# Side-chain swaps in a minibinder against an archaeal thioredoxin family protein

The target is a thioredoxin family protein from Candidatus Bathyarchaeota archaeon.

Target sequence: MTETIQTSSSVDKIEFKELRKTGNDLLARIVKDYGSVYVTSVTRDGCTGCEEQKPLYQELARKVGREHPGKTVFSNVHVHSEEGVYKESEEAKMVFHHVAYPTYMIHVKSRHGILEAYRAVYPKMEELERQITESYELADHYRKDTEKRLINSQ

Starting binder: MKKKKVEAEIEIYKDDGGKIREFELYLKDDDGNKRFTRFIGDPDPEEVLEMAEYQIKRFLELN

None of these binders was made or tested; all structures and binding effects are predictions.

## L62K

Binder helix residue L62 grazes target E134. L62K, placed in the starting design, leaves predicted binding where it was. The lysine forms a salt bridge with E134, apparently for little net gain. The starting design remains the reference, the best binder so far.

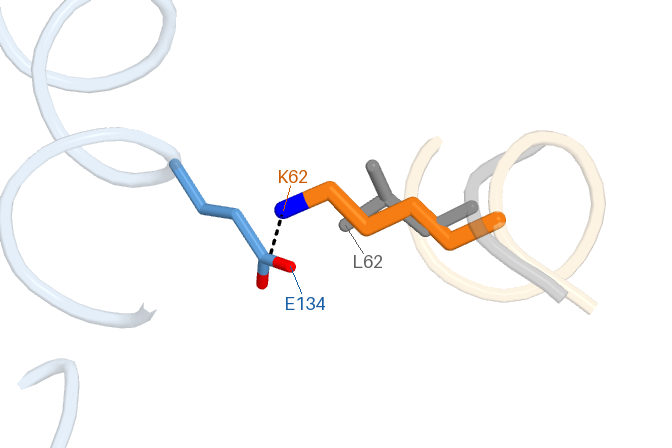
L62K beside target E134, with the old side chain gray, the new one orange and target residues blue. Here and below, any dashes link polar atoms that lie close in one sampled model; the text follows the consensus of the predictions, so the two can differ.

## F36K and I40E

On the binder's third strand, F36 brushes target E116 and A117, while I40 pairs backbones with target I114. If we introduce F36K and I40E, we see tighter predicted binding. Both positions keep their contacts, so neither explains the gain. This variant becomes the reference.

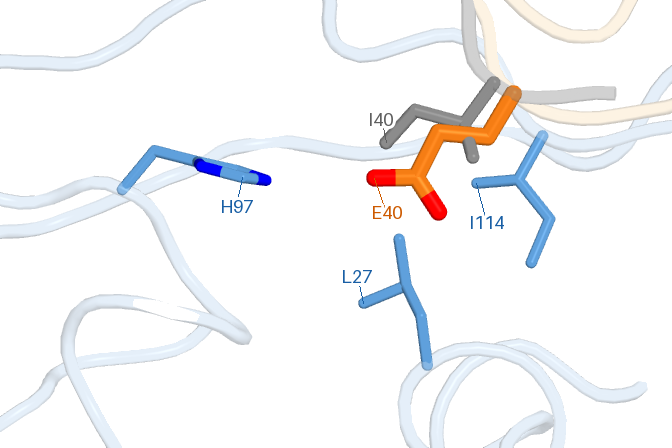
I40E with target L27, H97 and I114.

## E47Y

Binder helix residue E47 rests against target R111 and H112, salt-bridging the first and hydrogen-bonding the second. Our model suggests that E47Y enhances recognition of the target. Tyrosine packs against both and hydrogen-bonds to the R111 backbone; its broad ring probably suits this loop. The swap is kept.

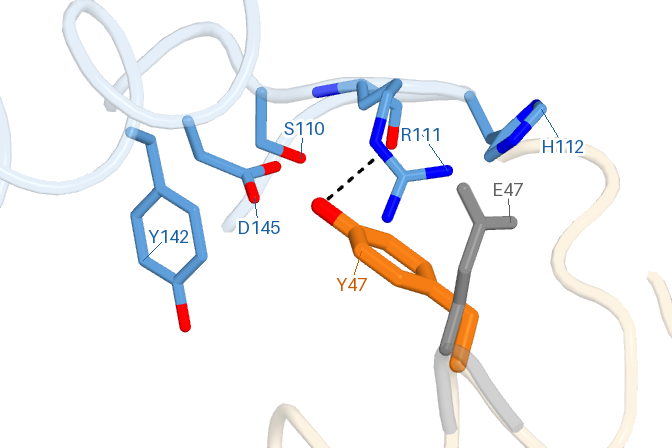
E47Y with target S110, R111, H112, Y142 and D145.

## F39L

The binder's strand residue F39 lies across target H112, G113, I114 and L115. The F39L variant's predicted engagement remains steady. Leucine loses H112 but covers the other three, which seems sufficient. The reference keeps F39.

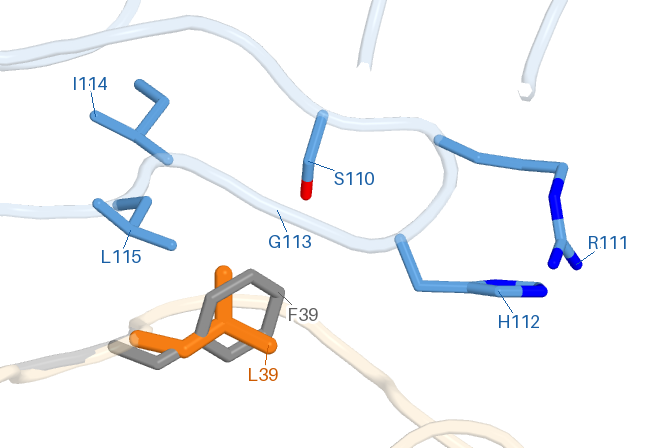
F39L with target residues S110 through L115.

## E50W

Binder helix residue E50 salt-bridges target R111 and R149, although it sits near the like-charged D145. The E50W change is predicted to hurt binding badly. Tryptophan packs against target H141, Y142 and D145, but this apparently cannot replace pairing with two arginines. E50 stays.

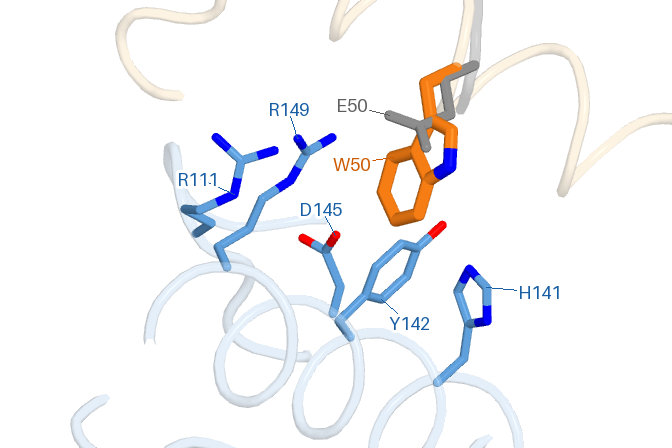
E50W with target R111, H141, Y142, D145 and R149.

## D42K and Y47L

Binder loop residue D42 shares a backbone hydrogen bond with target H112, and Y47 contacts R111 and H112. Placed in the reference, D42K and Y47L shift predicted binding sharply for the worse. The H112 bond and the packing survive, but the bond to R111 disappears. That loss, or a lysine near the target's basic loop, could contribute. Both swaps are dropped.

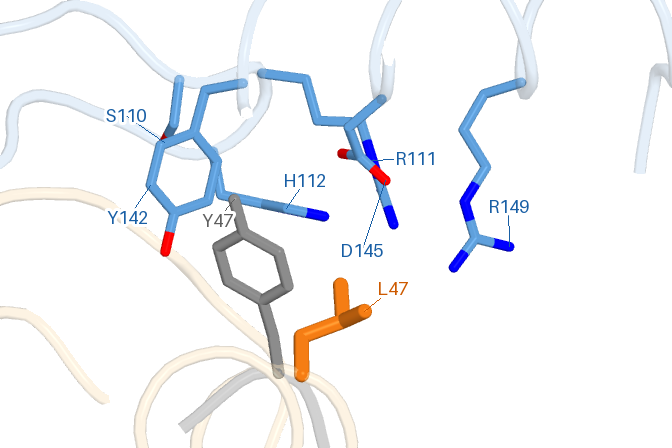
Y47L with target S110, R111, H112, Y142, D145 and R149.

## E22Q and L62D

E22, on the binder's second strand, only skims target H97, as L62 does E134. With E22Q and L62D, we see looser predicted binding. Q22 still skims H97, but D62 puts negative charge beside E134, and binder R35 loses its links to target A117, Q131 and E134. Repulsion is a plausible cause, though untested alone. The reference stands.

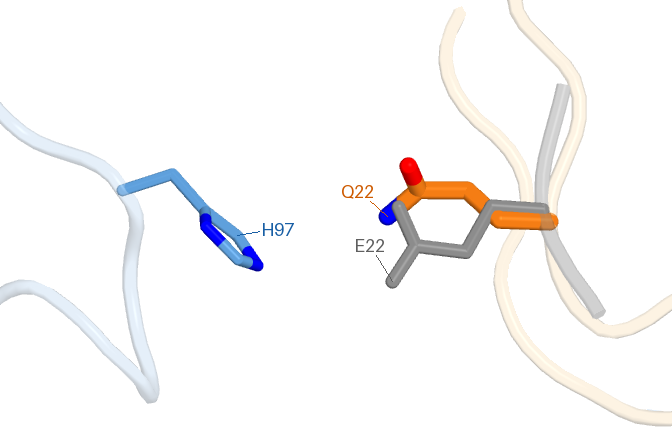
E22Q beside target H97.

## K36R, E50L and Y54F

Binder K36 makes little contact, and E50 holds two target arginines. Helix residue Y54 packs against target L138 and H141 and hydrogen-bonds to E137. Our model suggests that K36R, E50L and Y54F together hinder recognition. R36 approaches the positive target R119, L50 has no stable partner, and F54 lacks the hydroxyl for E137. Any of these could cost binding, and none is retained.

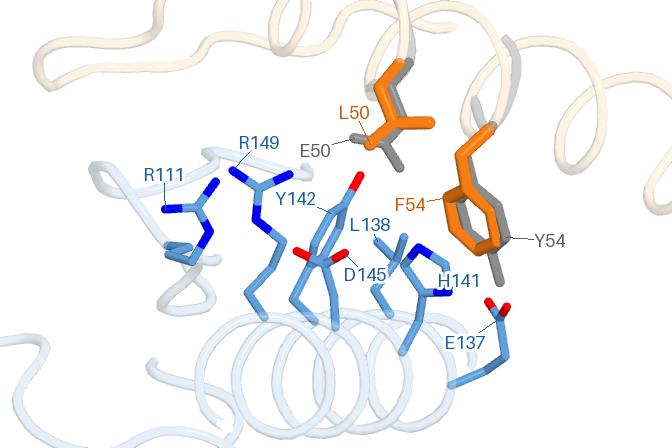
Y54F and E50L with target R111, E137, L138, H141, Y142, D145 and R149.

## E40G and R58E

Binder E40 pairs backbones with target I114. Helix residue R58 salt-bridges target E137, hydrogen-bonds to the E134 backbone and leans on L138. The E40G/R58E variant's predicted engagement fades drastically. No reliable bound arrangement emerges, so explanations are tentative: glycine may loosen the strand, and E58 would face two target glutamates. The reference is unchanged.

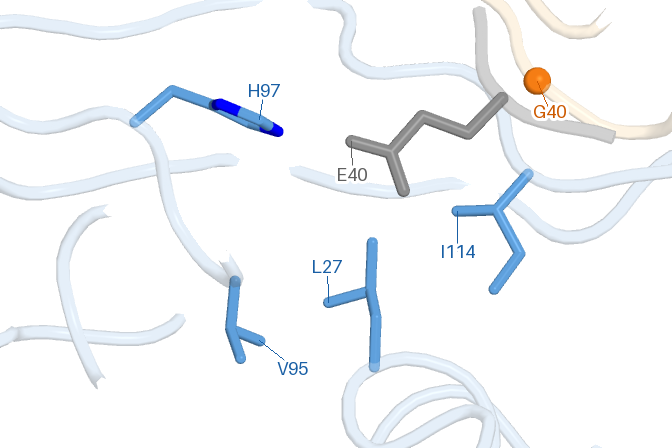
E40G, laid onto the earlier design's pose, with target L27, V95, H97 and I114.

## Q55N

Binder helix residue Q55 lightly touches target L115, L138 and Y142. The Q55N change is predicted to be neutral for binding. Asparagine hydrogen-bonds to Y142, but another small amide may offer these largely nonpolar neighbors little. The swap is set aside.

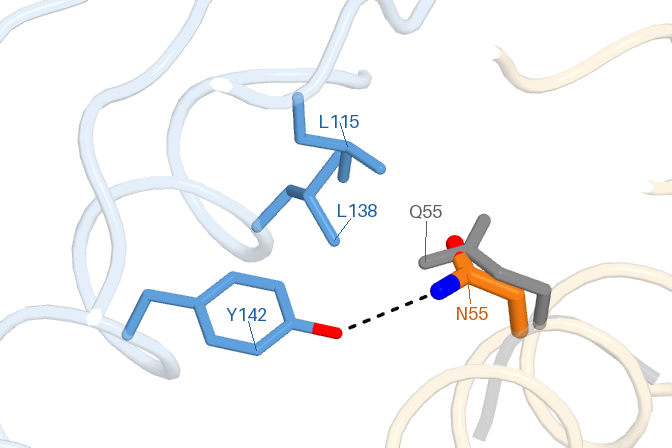
Q55N with target L115, L138 and Y142.

## E40V

Binder E40 meets target I114 through its backbone. E40V, placed in the reference, leaves computed binding about level. Valine preserves that hydrogen bond, suggesting that strand pairing matters more here than charge. E40 stays.

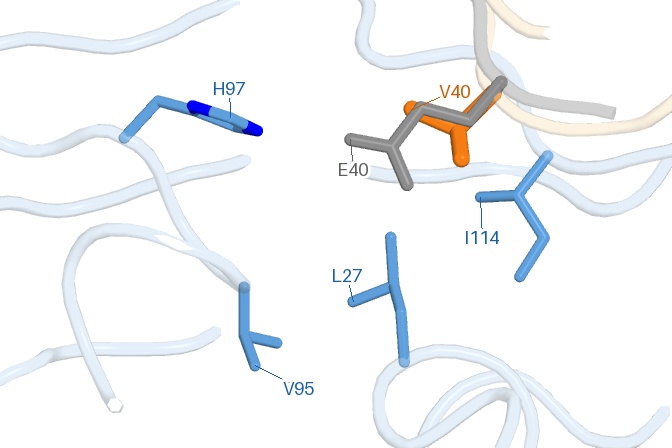
E40V with target L27, V95, H97 and I114.

## Q55L

Binder Q55 sits loosely beside target L115, L138 and Y142. If we introduce Q55L, we see tighter predicted binding. Leucine settles against L115, while binder T37 shifts from L115 to A117. A nonpolar side chain probably matches this patch better than either amide. This variant becomes the reference.

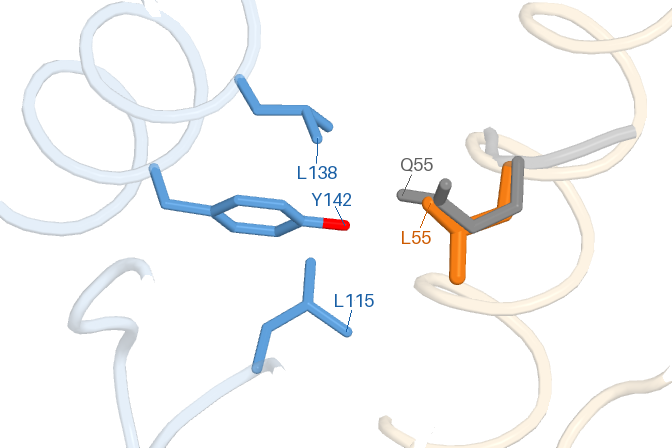
Q55L with target L115, L138 and Y142.

## F39M

Binder F39 spans target H112 through L115. Our model suggests that F39M hinders recognition. Methionine keeps H112 and G113 but loses I114 and L115. Since leucine retained those two and was tolerated, covering them is probably what counts. F39 stays.

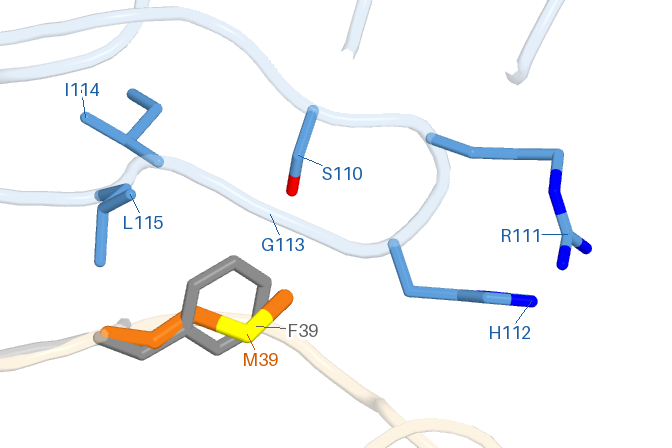
F39M with target residues S110 through L115.

## T37Y, D44P and E61R

Binder strand residue T37 rests on target A117, while loop residue D44 and helix residue E61 have no lasting target contact. The T37Y/D44P/E61R variant's predicted engagement intensifies. Y37 covers both L115 and A117, P44 meets H112, and R61 salt-bridges E137. Added packing and complementary charge may both help, though their shares are unknown. All three enter the reference.

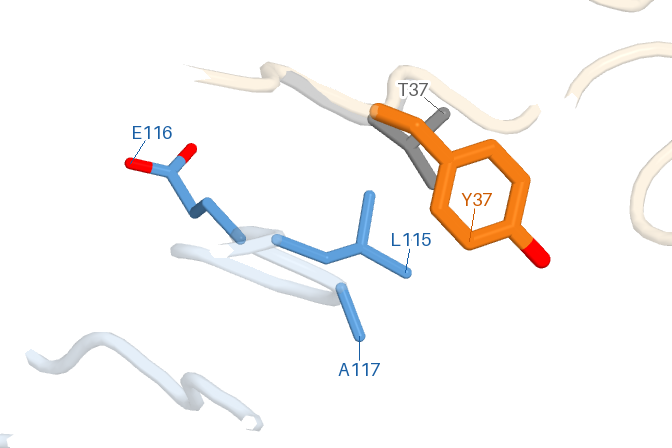
T37Y with target L115, E116 and A117.

## D42L, L55F and R58N

Binder D42 bonds to the target's H112 backbone, L55 packs against L115, and R58 engages E134, E137 and L138. The combined D42L, L55F and R58N change is predicted to hurt binding. L42 keeps the backbone bond and F55 adds L138 and Y142, but N58 merely grazes L138. Binder Y54 also releases E137. Losing the arginine's links may outweigh the extra packing. The variant is discarded.

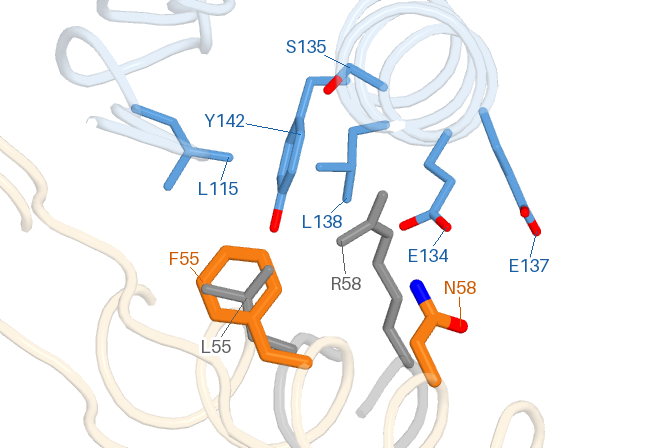
L55F and R58N with target L115, E134, S135, E137, L138 and Y142.

## Y47R and L62K

Binder Y47 now hydrogen-bonds to target S110 besides contacting R111 and H112, and L62 packs against E134. Placed in the reference, Y47R and L62K leave predicted binding much as it was. R47 salt-bridges target D145 but sits near the positive R111, effects that may cancel. K62 hardly reaches E134. Neither is adopted.

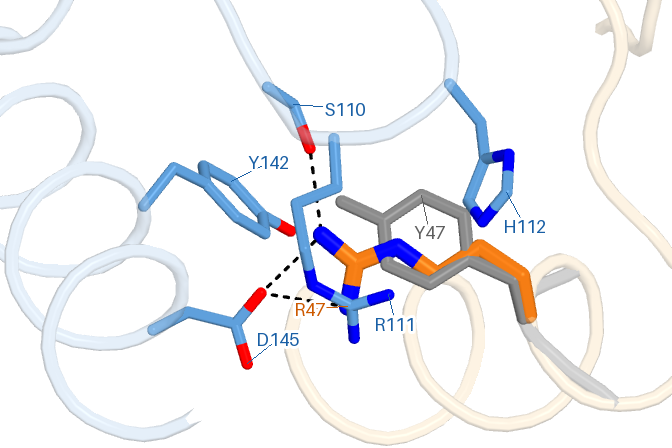
Y47R with target S110, R111, H112, Y142 and D145.

## R35N, Y47M and R61K

Binder strand residue R35 links to target Q131 and E134, Y47 to S110 through H112, and R61 to E137. With R35N, Y47M and R61K, we see steady predicted binding. All three positions lose their polar links, while M47 still packs against R111 and H112. Those links may be dispensable, or offset by a new hydrogen bond from binder D42 to H112. Methionine's tolerance also suggests that the lost R111 bond alone does not explain the D42K/Y47L result. The reference stands.

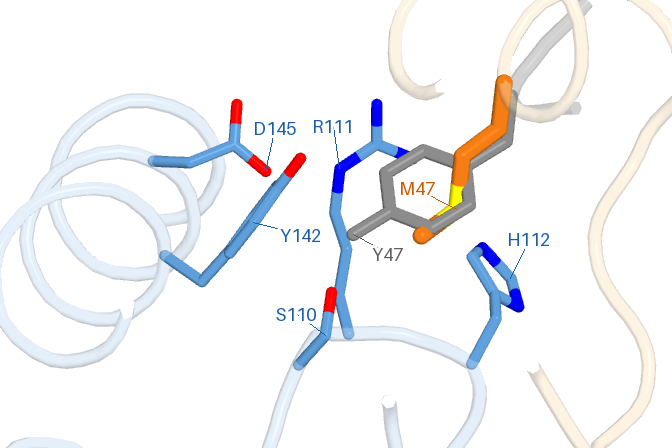
Y47M with target S110, R111, H112, Y142 and D145.

## The best design

The best design carries F36K, T37Y, I40E, D44P, E47Y, Q55L and E61R. Its interface is modelled confidently, and its predicted binding is far better than the starting binder's.

Final binder: MKKKKVEAEIEIYKDDGGKIREFELYLKDDDGNKRKYRFEGDPPPEYVLEMAEYLIKRFLRLN

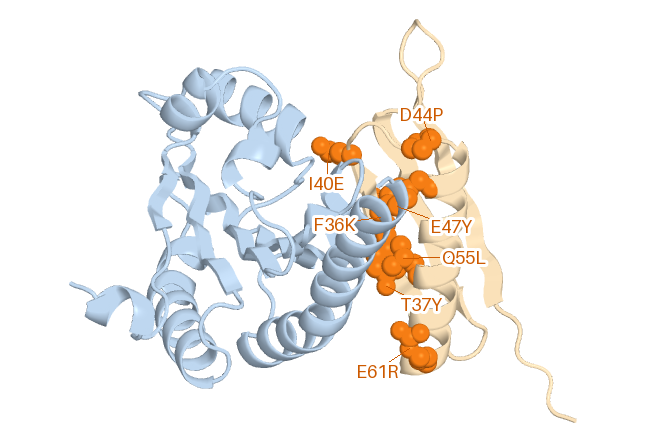
The final complex, with the target pale blue, the binder pale orange and changed side chains as orange spheres.

## What this target wants

The predictions favor a strand and loop whose backbones, at binder positions 38, 40 and 42, pair with target E116, I114 and H112. Nonpolar side chains should cover target L115: phenylalanine or leucine at 39, leucine at 55 and possibly tyrosine at 37. At 47, tyrosine outperforms glutamate, while arginine and methionine appear tolerable in combinations.

Along the binder's helix, the predictions favor glutamate at 50 for target R111 and R149, and, on evidence from combined swaps, tyrosine at 54 and arginine at 58 for E137 and L138. Salt bridges from positions 35, 61 and 62 look less important.

They disfavor methionine at 39 and nonpolar replacements at 50. Acids at 58 or 62, glycine at 40 and replacements for D42 also warrant caution, although each appears only alongside other swaps.